# A nanobody against a Campylobacteraceae phosphohistidine phosphatase

Recognizing a β-strand flanked by helices and loops poses a mixed chemical problem. Backbone groups need well-aligned hydrogen-bond partners, nonpolar side chains need cover, and charges need compensation for any water they lose. This site on a Campylobacteraceae phosphohistidine phosphatase presents all three demands.

Target sequence: MKFVYFIRHAKAKKEASSDFLRKLNKRGRENASSLGKFLNELSIIPQAFYTSSAVRALSTANIIAEKINFKGEFKSFDELYDFEGKNLLKFIKNLDDKFETVFIVGHNYAITNICEILSDSAIGSIPTCGIFGIGFDIEKFCDIEEKIGKVLLYDYPKKHLI

Starting nanobody: EVQLVESGGGLVQPGGSLRLSCAASGFSFSTLIMSWVRQAPGKGLEWVADIEGYDGRTYYVDSVKGRFTISRDNAKKSLYLQMNSLRAEDTAVYYCARGPFGFRGRDYFSHRGQGTLVTVSS

Structure prediction before any mutation:
Amino acid sequence: MKFVYFIRHAKAKKEASSDFLRKLNKRGRENASSLGKFLNELSIIPQAFYTSSAVRALSTANIIAEKINFKGEFKSFDELYDFEGKNLLKFIKNLDDKFETVFIVGHNYAITNICEILSDSAIGSIPTCGIFGIGFDIEKFCDIEEKIGKVLLYDYPKKHLI
Amino acid sequence: EVQLVESGGGLVQPGGSLRLSCAASGFSFSTLIMSWVRQAPGKGLEWVADIEGYDGRTYYVDSVKGRFTISRDNAKKSLYLQMNSLRAEDTAVYYCARGPFGFRGRDYFSHRGQGTLVTVSS
């Protein structure tokens, strides 16, 4: 089987010298830390951890990686700085088949759209620091097709409010 | 601490029905795919059914389709298996499991309860 967990970057500050350089705000750092702890408690650990190179996405990925004590392949990609999802399906289909579990940190609505298409789900909008895990009964990532994904997990910060 | 506690097993005649229950605690039950797996005497674990947390989609092994119904109550953190038209080959210990179970001898999400015995016999 193949498992892909899609994560929208955590909450960022509105102001920066460019959109690419927007940093996480305090709530965003706290939410990323809580998501990392949650994943660690569930023993949901990737073999590869990929992220958009945008500062807010890379920071989200680094915080989560620290909380799960990640030791595998960690990389950032400019092509994941993508709001429409033009590159994301192709990126996923080209993943190395030696990996079974992969994390991807990215941006809306690319993240929401790919999750809706692959799992045939009606999501609308994945909140910041939301995670949507999809399982595929396949041997190769290139065999990923629309509507064949099982939803393993959907969680986000506001779901845990009292 | 993660806990899964199965109940509702017993002795039943062929063609009979049972309803299994699983009480979950110590984790975010509503966010996760949940499964029933079974182990017949002297056999390996067999996946029986899944139910998604998000929109409640269900999946079944072919041998139980049309006879078994998986369901969940997220408010009660409970998982259920309604088993109808039971057969001798359904005799097994049934386990509630967290996350998708690996069918090819891989145990990706091995948190499961102690199990409940179902015996289908004349």

Numbering is sequential along each chain and follows no antibody convention. Every structure and outcome here is computed, and none is measured.

Initially, the binder's CDR1 loop pairs with the backbone of target L152 and Y154, CDR2 reaches target K150 and S119 to I123, and CDR3 meets target F3, L42 and E100. Each trial changes the baseline, the best design so far.

## 1. L32M and R98Y

L32M and R98Y in the binder are predicted to leave binding about as it is. Methionine keeps leucine's packing against target L42 and L153 and adds I44. Tyrosine still rests on target L42 but lacks arginine's hydrogen bond to its backbone. Gain and loss may cancel, and neither change is kept.

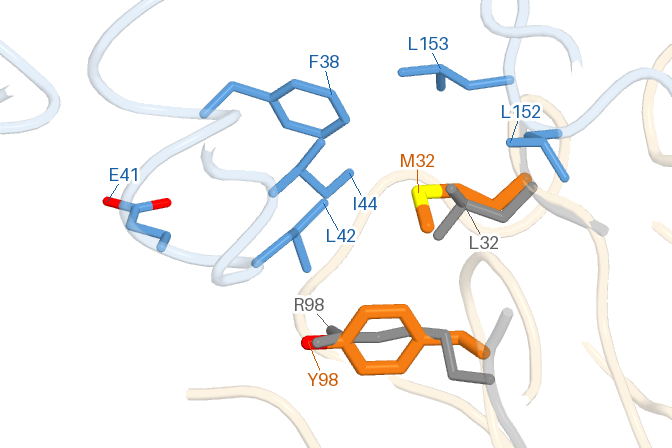
L32M and R98Y near target L42, I44 and L153, with old side chains gray, new ones orange and target residues blue. Here and below, any dashes link polar atoms that lie close in one sampled model; a bond that most other predictions lack is treated as absent in the text.

## 2. T31I and L32H

With T31I and L32H, predicted binding suffers greatly. Isoleucine touches target Y154 without threonine's backbone pairing, while the more polar histidine leaves target L42 and L153. The pose shifts, and binder Y108 loses target F3 and E100, suggesting that CDR1 helps seat the whole nanobody. The baseline stands.

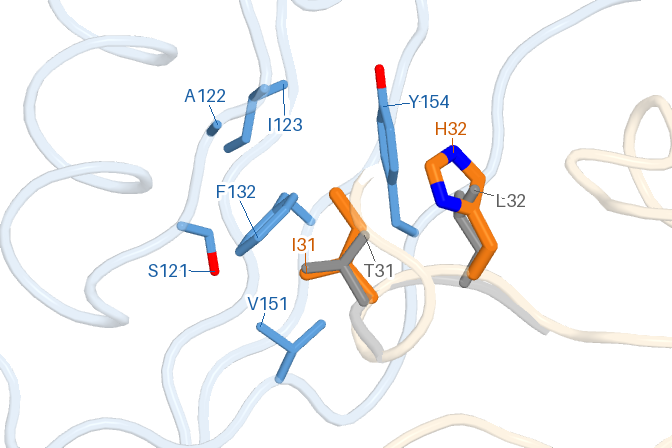
T31I and L32H near target I123 and Y154, with the old binder laid onto the new pose.

## 3. T31S and I33L

Modelling T31S and I33L suggests better binding. Serine retains the backbone pairing with target Y154 and adds hydrogen bonds to that backbone, D155 and K159. Leucine stays paired with target L152 and shifts some packing from K150 to V151. Removing β-branching may ease the fit at either position. Both changes enter the baseline.

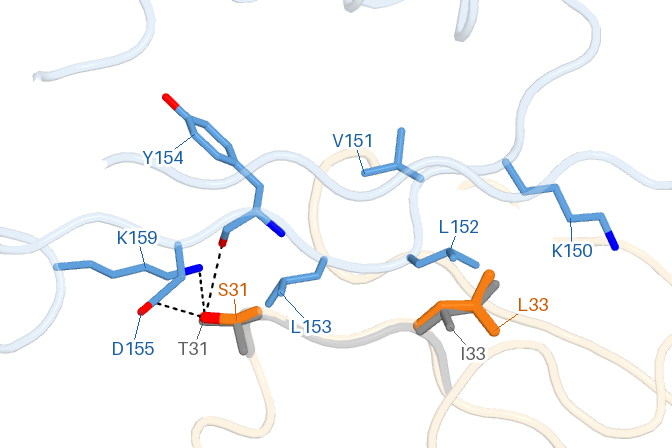
T31S and I33L beside target V151, L152, Y154, D155 and K159.

## 4. D50T and Y59H

The D50T, Y59H variant is expected to bind far more loosely than the baseline. Histidine lies against target K150 as tyrosine did, but neutral threonine cannot replace aspartate's salt bridge to that lysine. The lost charge pair is the likelier cause, and both changes are dropped.

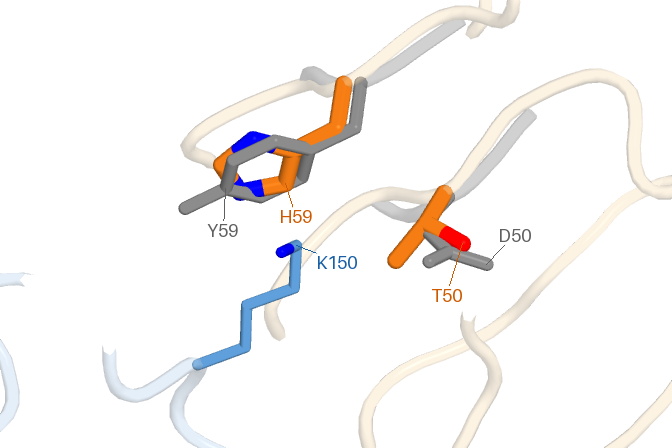
D50T and Y59H around target K150.

## 5. F27T and R104H

For F27T and R104H, predicted binding persists essentially unchanged. Threonine gives up phenylalanine's contact with target L42 and only grazes H160, but binder S28 now meets L42, perhaps compensating. Binder position 104 has no stable partner before or after. Neither change is retained.

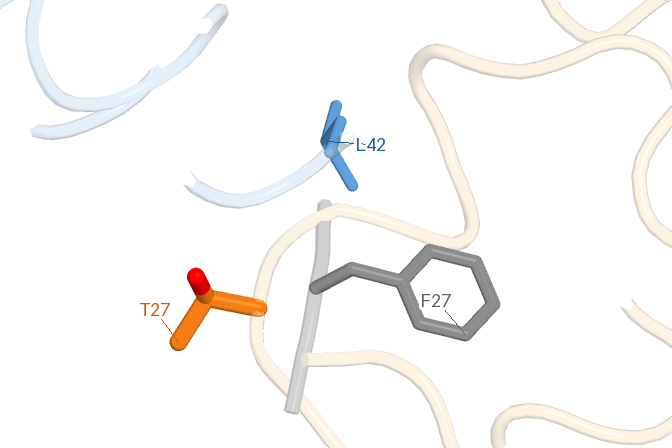
F27T near target L42.

## 6. L33Y and Y108N

L33Y and Y108N are predicted to weaken binding sharply. Tyrosine keeps the pairing with target L152 but moves from V151 onto K150, which loses its salt bridge to binder D50, possibly through crowding. Asparagine also forfeits the hydrogen bond to target E100. The baseline holds.

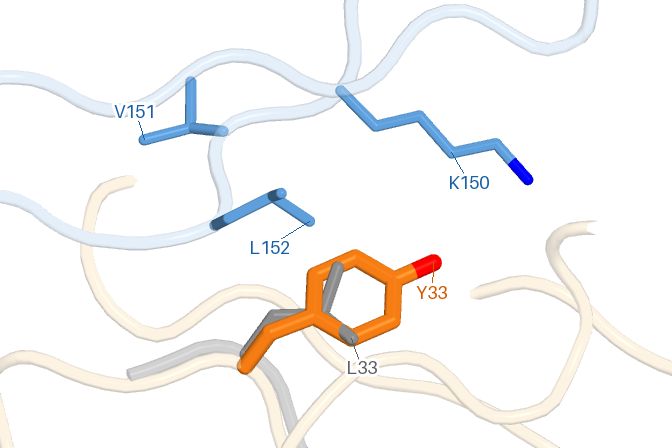
L33Y beside target K150, V151 and L152.

## 7. S31Q and L32I

With S31Q and L32I, computed binding suffers severely. No reliable pose emerges, so new contacts cannot be assigned. Glutamine may be too long for serine's polar niche by target Y154 and D155, or isoleucine may fit poorly against target L42 and L153. Both are discarded.

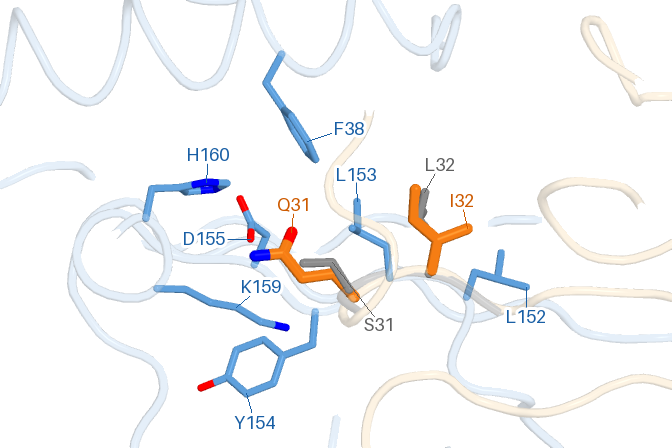
S31Q and L32I laid onto the earlier pose, near target L153, Y154 and D155.

## 8. E52T and D55N

Modelling E52T and D55N suggests poorer binding. Threonine seems too short to reproduce glutamate's hydrogen bond to the target V151 backbone, and binder S31 loses a hydrogen bond to target Y154. Asparagine, like aspartate, only brushes target S121. The pair is set aside.

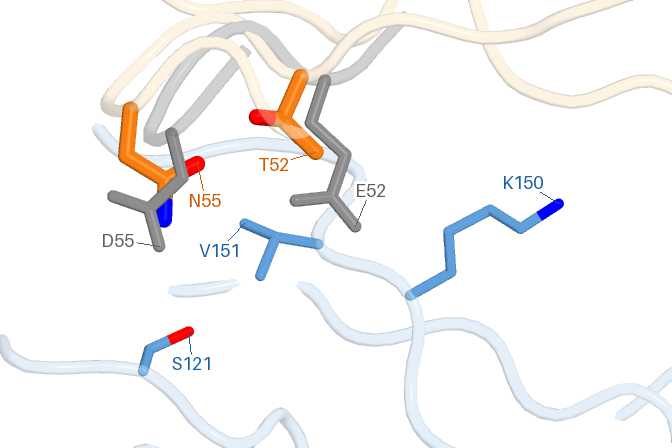
E52T and D55N near target S121, K150 and V151.

## 9. L33W and R57Q

The L33W, R57Q variant is expected to bind much more loosely, and its placement is uncertain. Tryptophan may overfill leucine's space beside target V151 and L152, while glutamine may miss arginine's hydrogen bonds to target S119 and S121. The baseline remains.

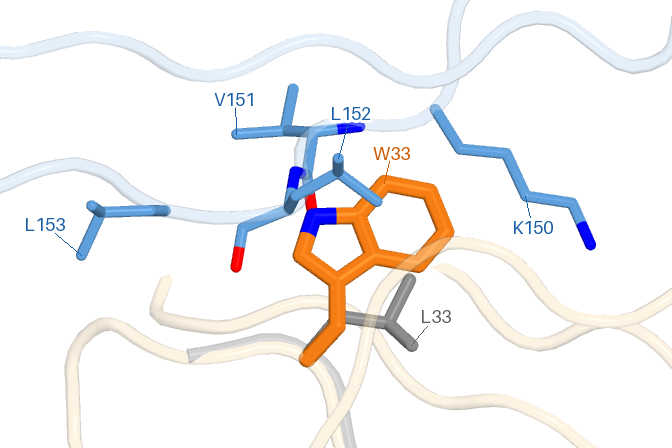
L33W laid onto the earlier pose, beside target K150 to L153.

## 10. Y54T, R98L and Y108F

For Y54T, R98L and Y108F, predicted binding improves on the baseline. Local contacts do not explain this: the changes remove hydrogen bonds to target A122, L42 and E100, respectively, and the new side chains only skim the surface. Elsewhere, the binder F101 backbone gains a hydrogen bond to target Y5 and binder H111 settles against target L42, so CDR3 may sit better. All three changes carry forward.

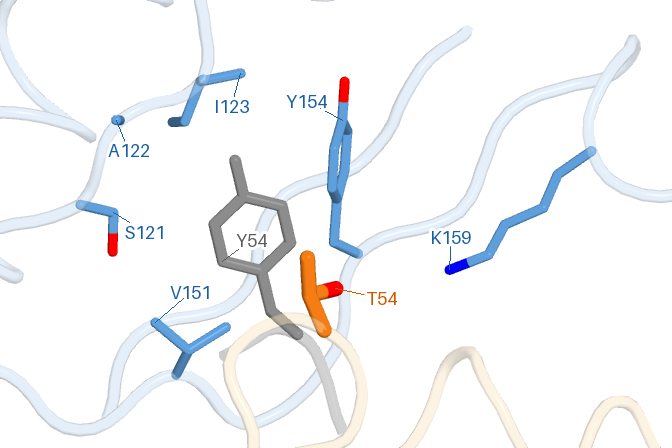
Y54T near target S121, A122, I123 and Y154.

## 11. S31K and F103N

S31K and F103N are predicted to weaken binding greatly, leaving no dependable pose. Lysine would replace serine's compact hydrogen bonding with a long, positive side chain near target K159. Asparagine removes a ring that rested on target Q47. Either could be responsible, and neither is kept.

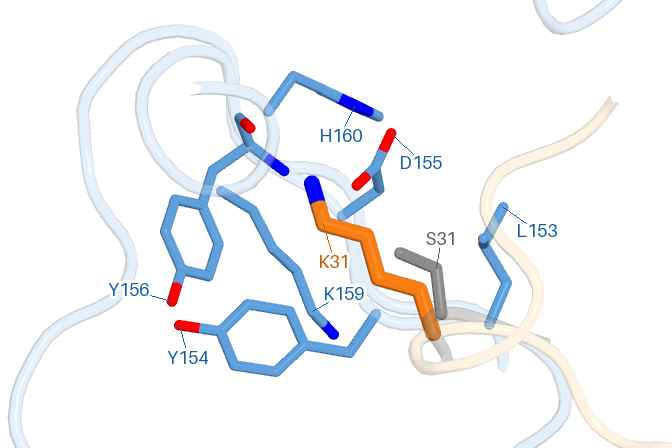
S31K laid onto the earlier pose, near target Y154, D155 and K159.

## 12. F101T and R106Q

With F101T and R106Q, predicted binding is largely unaffected. Threonine loses phenylalanine's contact with target L152 but keeps I44 and the hydrogen bond to Y5, which uses the binder's backbone and so needs no ring. Binder position 106 remains unengaged. The baseline stands.

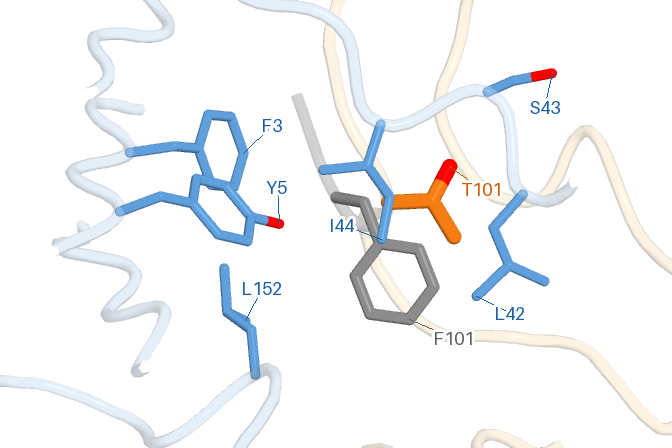
F101T near target Y5, I44 and L152.

## 13. S28A, Y59N and R104N

Modelling S28A, Y59N and R104N suggests poorer binding. Alanine meets target F38, and binder N104 hydrogen-bonds to the backbone of target S43 and I45. However, binder N59 scarcely reaches target K150, which tyrosine covered, and binder F101 loses target Y5 and I44. The losses apparently outweigh the gains, and all three changes are dropped.

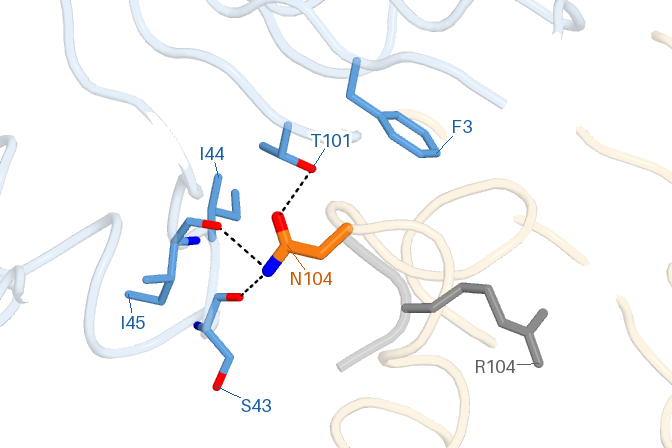
R104N near target S43, I44 and I45, with the old binder laid onto the new pose.

## 14. Y59F and L98T

The Y59F, L98T variant is expected to bind far more loosely, with no well-defined pose. The old contacts offer little explanation: phenylalanine could still cover target K150, and leucine hardly touched target L42. The missing hydroxyl or the new β-branch might disturb the binder's own loops. Neither change is adopted.

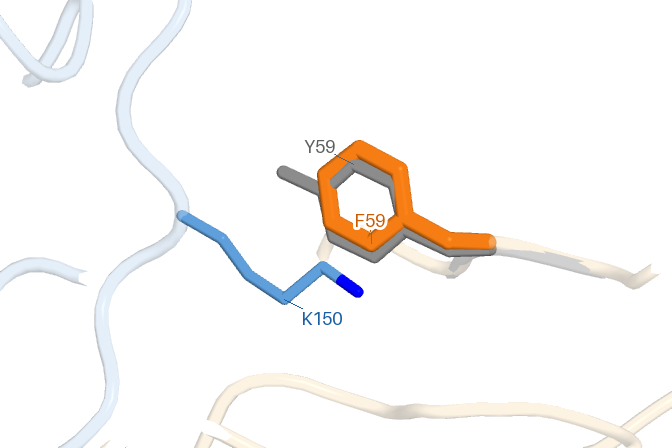
Y59F laid onto the earlier pose, beside target K150.

## 15. T54Y and D55N

For T54Y and D55N, predicted binding improves relative to the baseline. Where threonine made glancing contact, the restored tyrosine spreads across target S121, A122, I123, F132 and Y154 and hydrogen-bonds to the A122 backbone. Asparagine now bonds to target S121, and binder R57 to the target G149 backbone. Aromatic cover and polar pairing may both contribute, and both changes are kept.

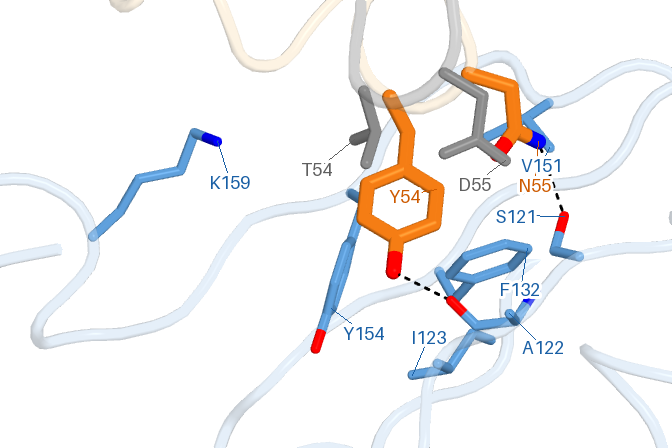
T54Y and D55N beside target S121, A122, I123, F132 and Y154.

## 16. F27L and F101M

F27L and F101M are predicted to leave binding much as it is. Leucine loses only a faint contact with target L42. Methionine, nonpolar like phenylalanine, preserves the packing against target I44 and L152 and the hydrogen bond to Y5. The baseline is unchanged.

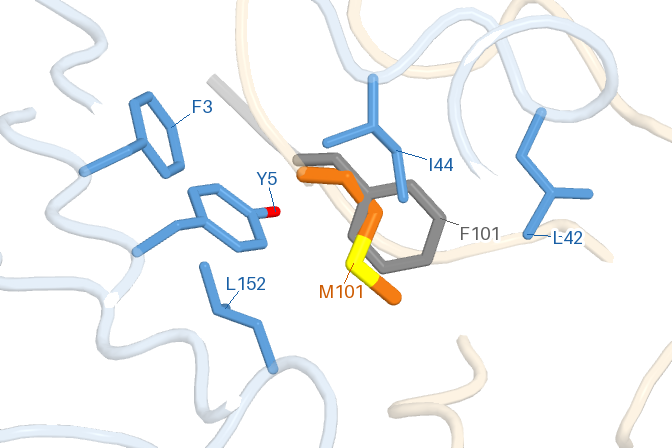
F101M near target Y5, I44 and L152.

## What the target asks of a binder

The best design comes from trial 15. It carries T31S, I33L, D55N, R98L and Y108F, and is predicted to bind far better than the start.

Final sequence: EVQLVESGGGLVQPGGSLRLSCAASGFSFSSLLMSWVRQAPGKGLEWVADIEGYNGRTYYVDSVKGRFTISRDNAKKSLYLQMNSLRAEDTAVYYCALGPFGFRGRDFFSHRGQGTLVTVSS

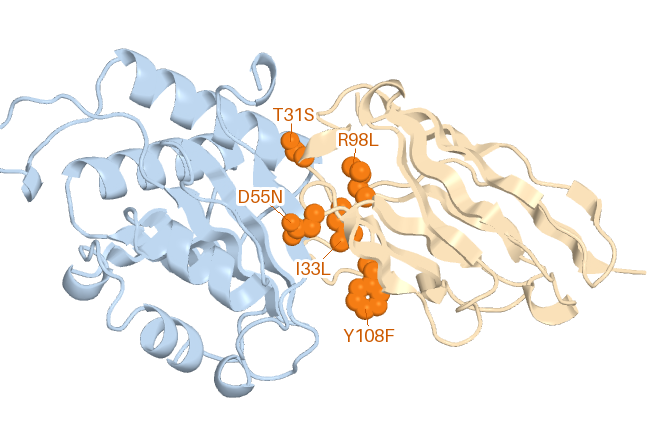
The final complex, with the target pale blue, the binder pale orange and side chains that differ from the start as orange spheres.

The predictions favor a CDR1 paired with the target's L152 to Y154 backbone, with a small hydroxyl side chain at binder position 31 and aliphatic ones such as leucine at 32 and 33. In CDR2, they favor acidic D50 and aromatic Y59 at target K150, and a long polar E52 reaching the target V151 backbone. Binder Y54, N55 and R57 supply a ring and hydrogen-bond donors around target S119 to I123. In CDR3, binder position 101 offers its backbone to target Y5 and accepts several side chains.

Designs fare poorly in the predictions when they carry long residues at binder position 31, aromatics at 33, or shorter side chains at 50, 52 or 59. Because every change comes with others, these single-position preferences remain inferences.